# Fitting an antibody to a SPOR domain-containing protein

The surface this antibody covers combines a positively charged helix, neighboring strands and loops bearing exposed aspartates. It belongs to a SPOR domain-containing protein from Cyanobacteriota, and the binder is an Fv made of heavy and light variable domains. All structures and binding outcomes here come from computed models, not measurements.

Target: MVTRSSSQISLASSSSQSPTSPMEPTPIFSQKLVDRCHILLPDTPKPTSAIYYEGQYYAYVKFFPTVETARQKAALLTQRGNSVLLTRVPKGLVLWVYEPDAQPVSGSVSK

Starting design: VH: QITLKESGPTLVKPTQTLTLTCTVSGFDLKTSTIHWIRQPPGKALEWLGVIWQNGRLVYNAAFMSRLTITKDNSKNQVVLTMNNMDPVDTATYYCARQVFRIIANAYWGQGTLVTVSS VL: DIQMTQSPSSLSASVGDRVTITCKASQDIATELAWYQQKPGKAPKLLIYDATKRFTGVPDRFSGSGYGTDFTFTISSLQPEDIATYFCQQIISTPTTFGQGTKLEIK

In silico complex, binder last:
């Protein structure tokens, strides 16, 4: 007996026919509560500023002076399938994006 | 090293379907965003569409009725299909990788010229 | 759709000259603009992103400025290898759109 409970509805019709729920807000952390580091990426010869969070590296994208603009950009990137974080700094917010290909620079992790 | 390379036919007859393959290396396609862009000879670049990291597609409205973009992560390939080709579609076709942290197309394939004529 | 109007369409300058190219967006795009160099027969090469930031390996004679709708690309001292077409791209929204290009020649 095959039910439509998990496979049929979640696979096809719920993704295309139902209104989407609003995305959850991108988390905002105090910058003092995250471990800053540097990473190497395949597309840059120099170390890139990053944060280490829950076992993953997030590369610096951009600074935003207002919460409203930072949240709008983070929501757009999330909709596009990125994993992003925001950190609070004295003059605004910083946006960071998950980089699965990151390699840590020696001695920079968990600081 | 990061590379993208477009391959497919260089001559197509009017009404035929064009299929171009963008083969990538040096990065994980599964977590990447790939754009298709074309340039008619001597003219401006035209954006055709994008396949986002999560597989979501956006097409340029001018082409969306005849355009399909697909991504096969296991083959490191992104495929462009364009139906009902016309001589005005003669152009060099590029695939390009958007780099998220700089939010720009930092890496482009060499391009392939597709001529549409009888 | 956001239209990008680039000027001039072509220009000719001498080695050592300062060259300025402008892009005007039909709507506010904040700083989400890139500049590219394209040499004949080659793919575009990214020079400037986020309106003002040089991409890796780009010489410092290339710079960008602007915010909102009016953007400027500058080559501070033109070199012979700078013969190319230059164009801008707005990246704030899809369809992302390009300026029509400026063909730069050396006298």
């Amino acid at each position: 007996m095959v039910t439509r409970s998990s496979s049929q509805i979640s696979l096809a019709s719920s993704s295309s026919q139902s209104p989407t729920s609003p995305m959850e807000p991108t988390p905002i952390f105090s910058q003092k509560l995250v471990d800053r580091c540097h990473i190497l990426l395949p597309d840059t010869p120099k170390p890139t500023s990053a944060i280490y969070y829950e076992g993953q590296y997030y590369a610096y994208v951009k600074f935003f002076p207002t919460v409203e603009t930072a949240r709008q950009k983070a929501a757009l990137l999330t909709q596009r399938g990125n994993s992003v974080l925001l950190t609070r700094v004295p003059k605004g917010l910083v946006l960071w994006v998950y980089e699965p290909d990151a390699q840590p620079v020696s001695g920079s992790v968990s600081k | 090293q990061i590379t993208l390379k477009e391959s497919g036919p260089t001559l197509v007859k009017p009404t035929q379907t064009l299929t171009l393959t963008c083969t990538v290396s040096g990065f994980d396609l599964k977590t990447s965003t790939i754009h298709w862009i074309r340039q008619p000879p001597g003219k401006a670049l035209e954006w055709l569409g994008v396949i986002w990291q999560n597989g979501r597609l956006v097409y340029n409205a001018a082409f969306m009725s005849r355009l399909t973009i697909t991504k096969d992560n296991s083959k490191n390939q992104v495929v462009l299909t364009m139906n009902n080709m016309d001589p005005v579609d003669t152009a060099t076709y590029y695939c390009a990788r958007q780099v998220f942290r700089i939010i720009a197309n930092a890496y482009w394939g060499q391009g392939t010229l597709v001529t549409v004529s009888s | 759709d956001i239209q990008m109007t680039q000027s001039p369409s072509s220009l000719s300058a001498s080695v050592g000259d300062r060259v300025t190219i402008t892009c005007k967006a039909s709507q506010d795009i904040a700083t989400e603009l890139a500049w590219y160099q394209q040499k004949p027969g080659k793919a575009p090469k990214l020079l400037i992103y986020d309106a003002t930031k040089r991409f890796t390996g780009v010489p410092d004679r290339f710079s960008g400025s602007g915010y909102g709708t009016d953007f400027t690309f500058t080559i501070s001292s033109l070199q012979p290898e700078d013969i190319a077409t230059y164009f801008c791209q707005q990246i704030i929204s899809t369809p992302t759109t390009f300026g029509q290009g400026t063909k730069l020649e050396i006298k």

Residues are numbered sequentially along each chain, not by an antibody scheme. Each mutant is built on the best design so far and compared with it.

## Around the target's D43, K73 and R80

Are heavy V99D and R101G worth making? Probably not; predicted binding falls sharply. In CDR-H3, heavy R101 lies against target L41 and forms a salt bridge with target D43, which heavy V99 grazes. The mutant cannot be placed reliably, but removing a positive charge and adding a negative one plausibly turns attraction to D43 into repulsion.

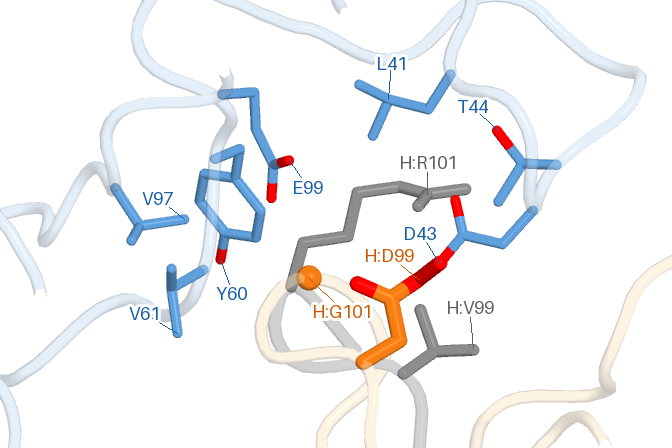
Heavy V99D and R101G near target L41 and D43, with old side chains gray, new ones orange and target residues blue. Only one of the repeated predictions is pictured each time, with dashes for its possible hydrogen bonds; the text counts only contacts that most of the models share.

Does a mutant with heavy R56K and light E32R bind more tightly? No, far less tightly, the prediction says, and its pose is uncertain. Heavy R56 only brushes target Q79, whereas light E32 forms a salt bridge with target K73. The charge reversal is the likelier culprit, though neither substitution is tested alone.

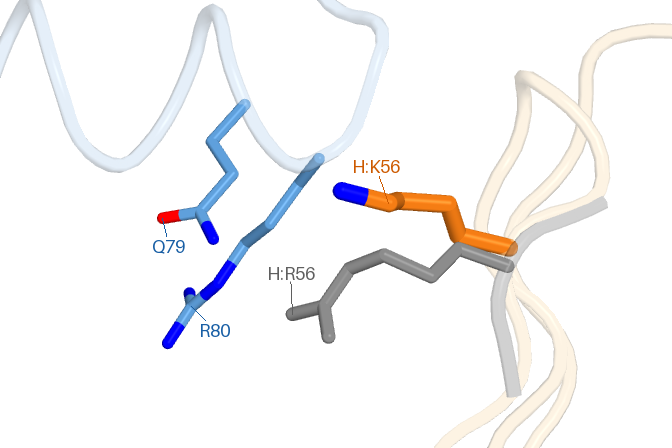
Heavy R56K, laid onto the earlier pose, near target Q79 and R80.

Does heavy Q98E leave affinity unchanged? No, predicted affinity actually rises, and the substitution is kept. This CDR-H3 glutamine has no steady target contact, while the glutamate just reaches target R80 in a shifted pose. Attraction between opposite charges may explain the gain, although the contact is faint.

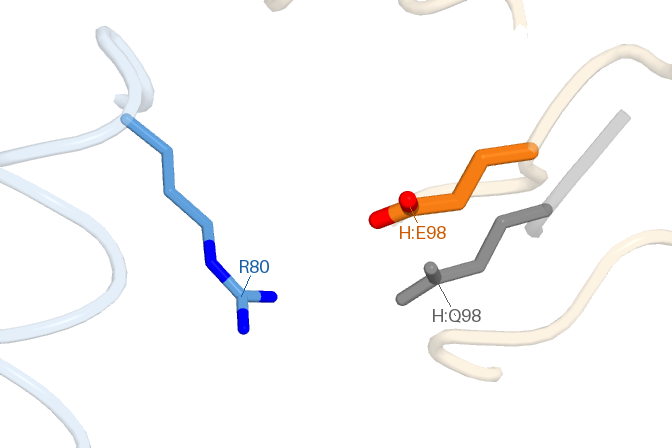
Heavy Q98E beside target R80.

Before light E32P goes on an order sheet, does it hurt binding? Yes, predicted binding suffers badly. Proline hardly reaches target K73, so the CDR-L1 salt bridge disappears. The pose shifts, and even a new bridge from heavy E98 to target R80 does not compensate. Together with E32R, this suggests that K73 needs an acidic partner here, though proline may also distort the loop.

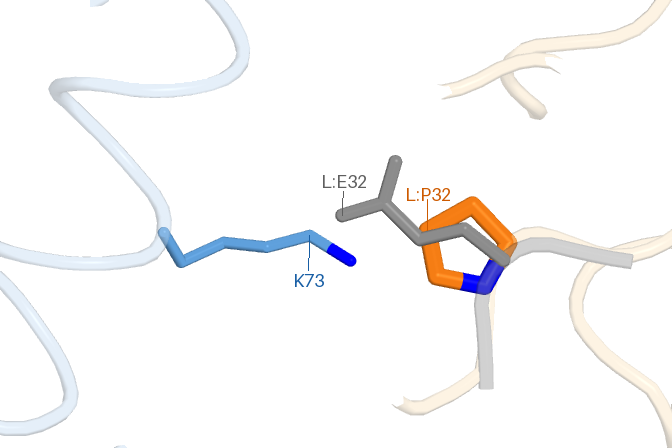
Light E32P near target K73, with the old binder laid onto the new pose.

## Aromatic rings at the target's D43 and V97

Could light F55I cost the binder some grip? No, the modeled grip stays much as before. The CDR-L2 phenylalanine rests on target D43, while isoleucine makes no lasting contact, and heavy I103 picks up target L77 elsewhere. The ring appears dispensable.

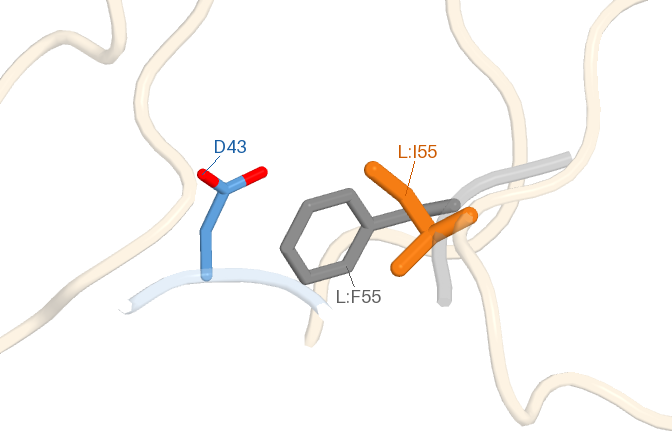
Light F55I near target D43.

Could heavy F100P give a tighter hold? No, the predicted hold is similar. Proline sits against target V97 as phenylalanine does. The pose shifts, with heavy I103 trading target V61 for K73, so CDR-H3 seems able to accommodate the smaller residue.

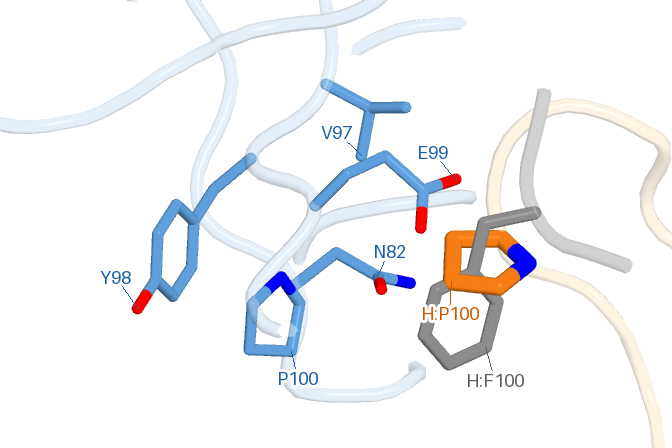
Heavy F100P with target N82, V97 and Y98.

## The target helix and the turn beyond it

Is it worth combining heavy W52L and Q53N? Probably, yes. A gain in binding is predicted, and both CDR-H2 substitutions are carried forward. Leucine takes over tryptophan's packing against target R80. In the best design so far, heavy Q53 only skims target R80, G81 and N82, while the shorter asparagine settles against G81 and hydrogen-bonds to its backbone and to N82. Smaller side chains may fit this turn better, but the pose also moves, and neither substitution can claim the credit alone.

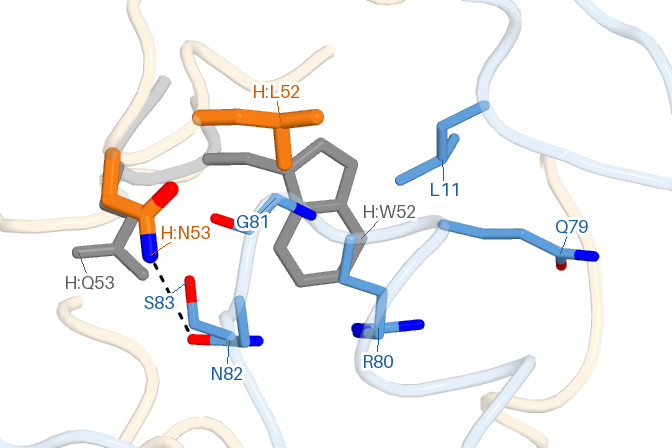
Heavy W52L and Q53N beside target R80, G81 and N82.

Does heavy I103M with light A30S make binding tighter? No, it is predicted to be about as tight. Heavy I103 lies along the target helix at K73, L76, L77 and R80. Methionine, also hydrophobic, keeps all but K73. Light position 30 has no steady target contact either way.

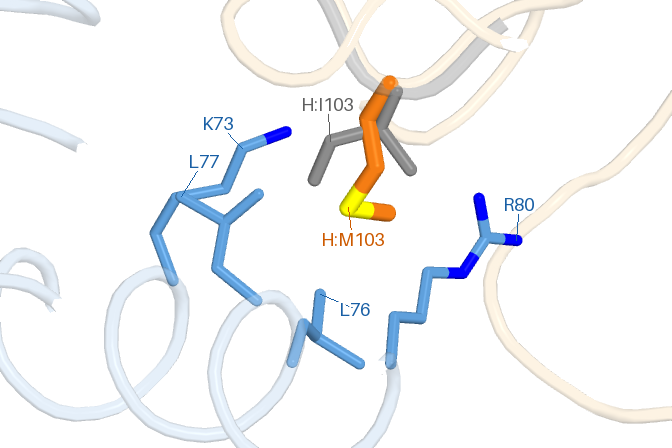
Heavy I103M against target K73, L76, L77 and R80.

## The target's loops and N-terminal stretch

Do heavy D28W and light I92M leave affinity intact? Yes, computed affinity is about the same. Heavy D28 sits near the like charge of target D101, whereas W28 packs against D101 and adds a backbone hydrogen bond. That looks favorable, and the contacts do not clearly explain the lack of gain. Light position 92 grazes target L76 in both designs.

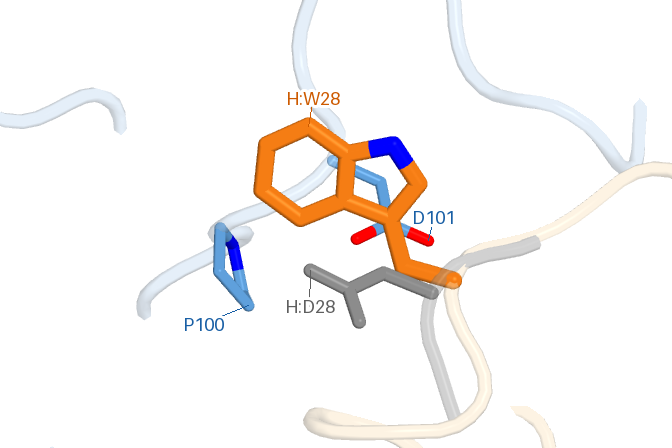
Heavy D28W near target P100 and D101.

Would ordering light T94I mean sacrificing binding? No, it is essentially neutral in the model. This CDR-L3 threonine hydrogen-bonds to the backbone of target S7. Isoleucine lacks the hydroxyl and merely brushes target R80, which suggests the bond contributes little.

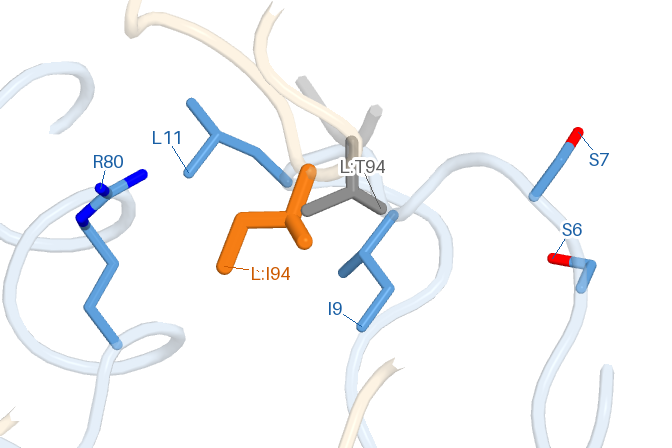
Light T94I near target S6, S7 and R80.

Could heavy N53L and N105L loosen the grip? No, it is expected to stay as before. Leucine at heavy 53 gives up the hydrogen bonds to target G81 and N82 but lies against both, so packing may stand in for polar contacts. Heavy position 105 has no steady partner before or after.

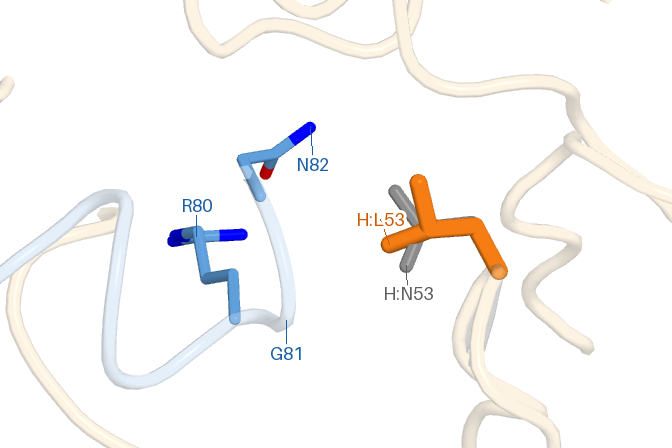
Heavy N53L beside target R80, G81 and N82.

Could heavy Y59Q and F100K tighten the hold? No, the modeled hold stays similar, though the pose shifts. Heavy Y59 rests on target R4 and shares a backbone hydrogen bond with target S5, and glutamine loses both. Lysine at heavy 100 preserves the packing on target N82 and V97, presumably through its hydrocarbon stem. As with proline, an aromatic ring seems unnecessary.

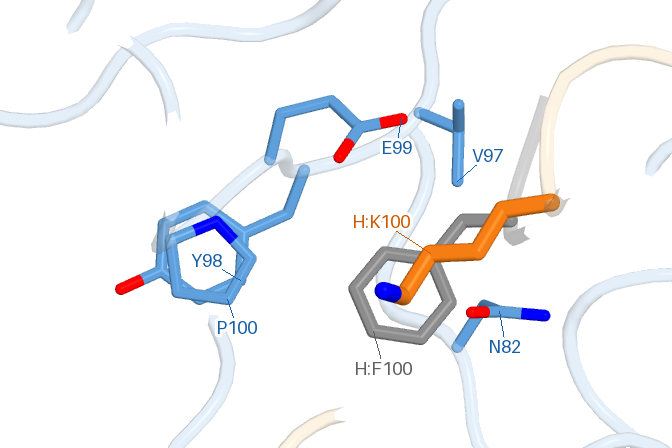
Heavy F100K with target N82, V97 and E99.

Are heavy R56N and light Q27S worthwhile? Not for binding; no real change is expected. Heavy R56 only skirts target L11, Q17 and Q79, and asparagine makes no steady contact. Neither residue at light 27 engages the target, so there is apparently little to lose.

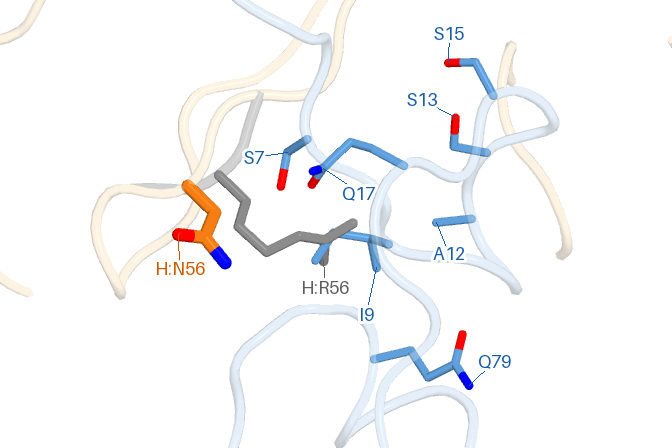
Heavy R56N near target Q17 and Q79.

## Heavy CDR-H2 and CDR-H3

Does the heavy N53L and V99I mutant bind more tightly than the best design so far? No, about as tightly, by prediction. Leucine again exchanges hydrogen bonds for packing at target G81 and N82. Isoleucine, only slightly larger than valine, keeps its contact with target D43.

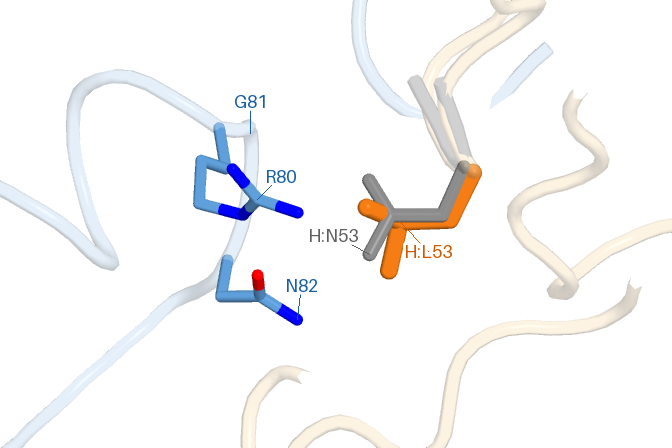
Heavy N53L facing target R80, G81 and N82.

Does heavy I103M on its own preserve affinity? Yes, predicted affinity is intact. The pose shifts, and methionine again covers target L76, L77 and R80 while releasing K73. Light I92 also gains contact with target L76. Either hydrophobic side chain appears to suit this face of the helix.

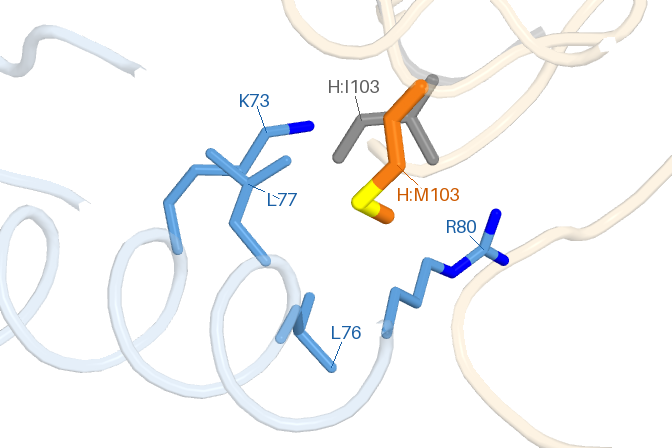
Heavy I103M along target K73, L76, L77 and R80.

Before anyone orders heavy L57I with E98D, do they hurt binding? Yes, predicted binding suffers. Heavy position 57 has no steady target contact in either form. Heavy E98, however, forms a salt bridge with target R80 in the best design so far, and aspartate loses it as the pose shifts. The shorter acid probably cannot reach, although L57I may contribute indirectly.

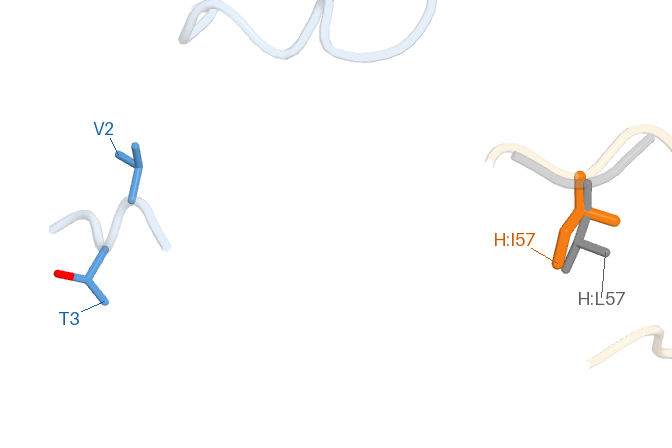
Heavy L57I with target V2 and T3.

Could heavy V99Y cost the binder some grip? Yes, the predicted grip loosens greatly. Tyrosine keeps valine's packing on target D43 and even adds a hydrogen bond to it, but the pose moves and heavy I2 loses target P42. Since isoleucine is tolerated, the large ring may simply crowd this spot.

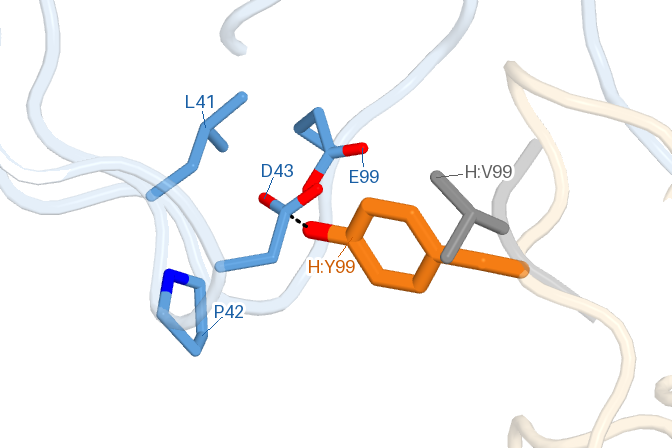
Heavy V99Y near target L41, P42 and D43.

## The whole interface

The best design overall carries heavy W52L, Q53N and Q98E, and is predicted to bind far better than the starting antibody.

Final design: VH: QITLKESGPTLVKPTQTLTLTCTVSGFDLKTSTIHWIRQPPGKALEWLGVILNNGRLVYNAAFMSRLTITKDNSKNQVVLTMNNMDPVDTATYYCAREVFRIIANAYWGQGTLVTVSS VL: DIQMTQSPSSLSASVGDRVTITCKASQDIATELAWYQQKPGKAPKLLIYDATKRFTGVPDRFSGSGYGTDFTFTISSLQPEDIATYFCQQIISTPTTFGQGTKLEIK

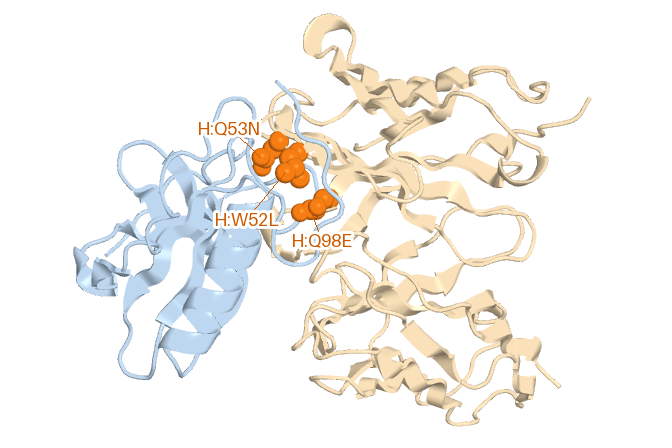
The final complex, with the target pale blue, the binder pale orange and side chains that differ from the start as orange spheres.

The predictions favor a binder that matches this target's charges: glutamate at light 32 for target K73, and glutamate rather than the shorter aspartate at heavy 98 for target R80. Arginine at heavy 101 probably serves target D43 likewise, though it is never changed alone.

Around these charges, the models favor leucine at heavy 52 paired with asparagine or leucine at heavy 53, isoleucine or methionine at heavy 103 against the helix, and a compact hydrophobic residue at heavy 99. Heavy 100 and the contacts with the target's N-terminal stretch look forgiving. The things to avoid are a positive charge or proline at light 32, a bulky ring at heavy 99, and exchanging positive charge for negative beside target D43.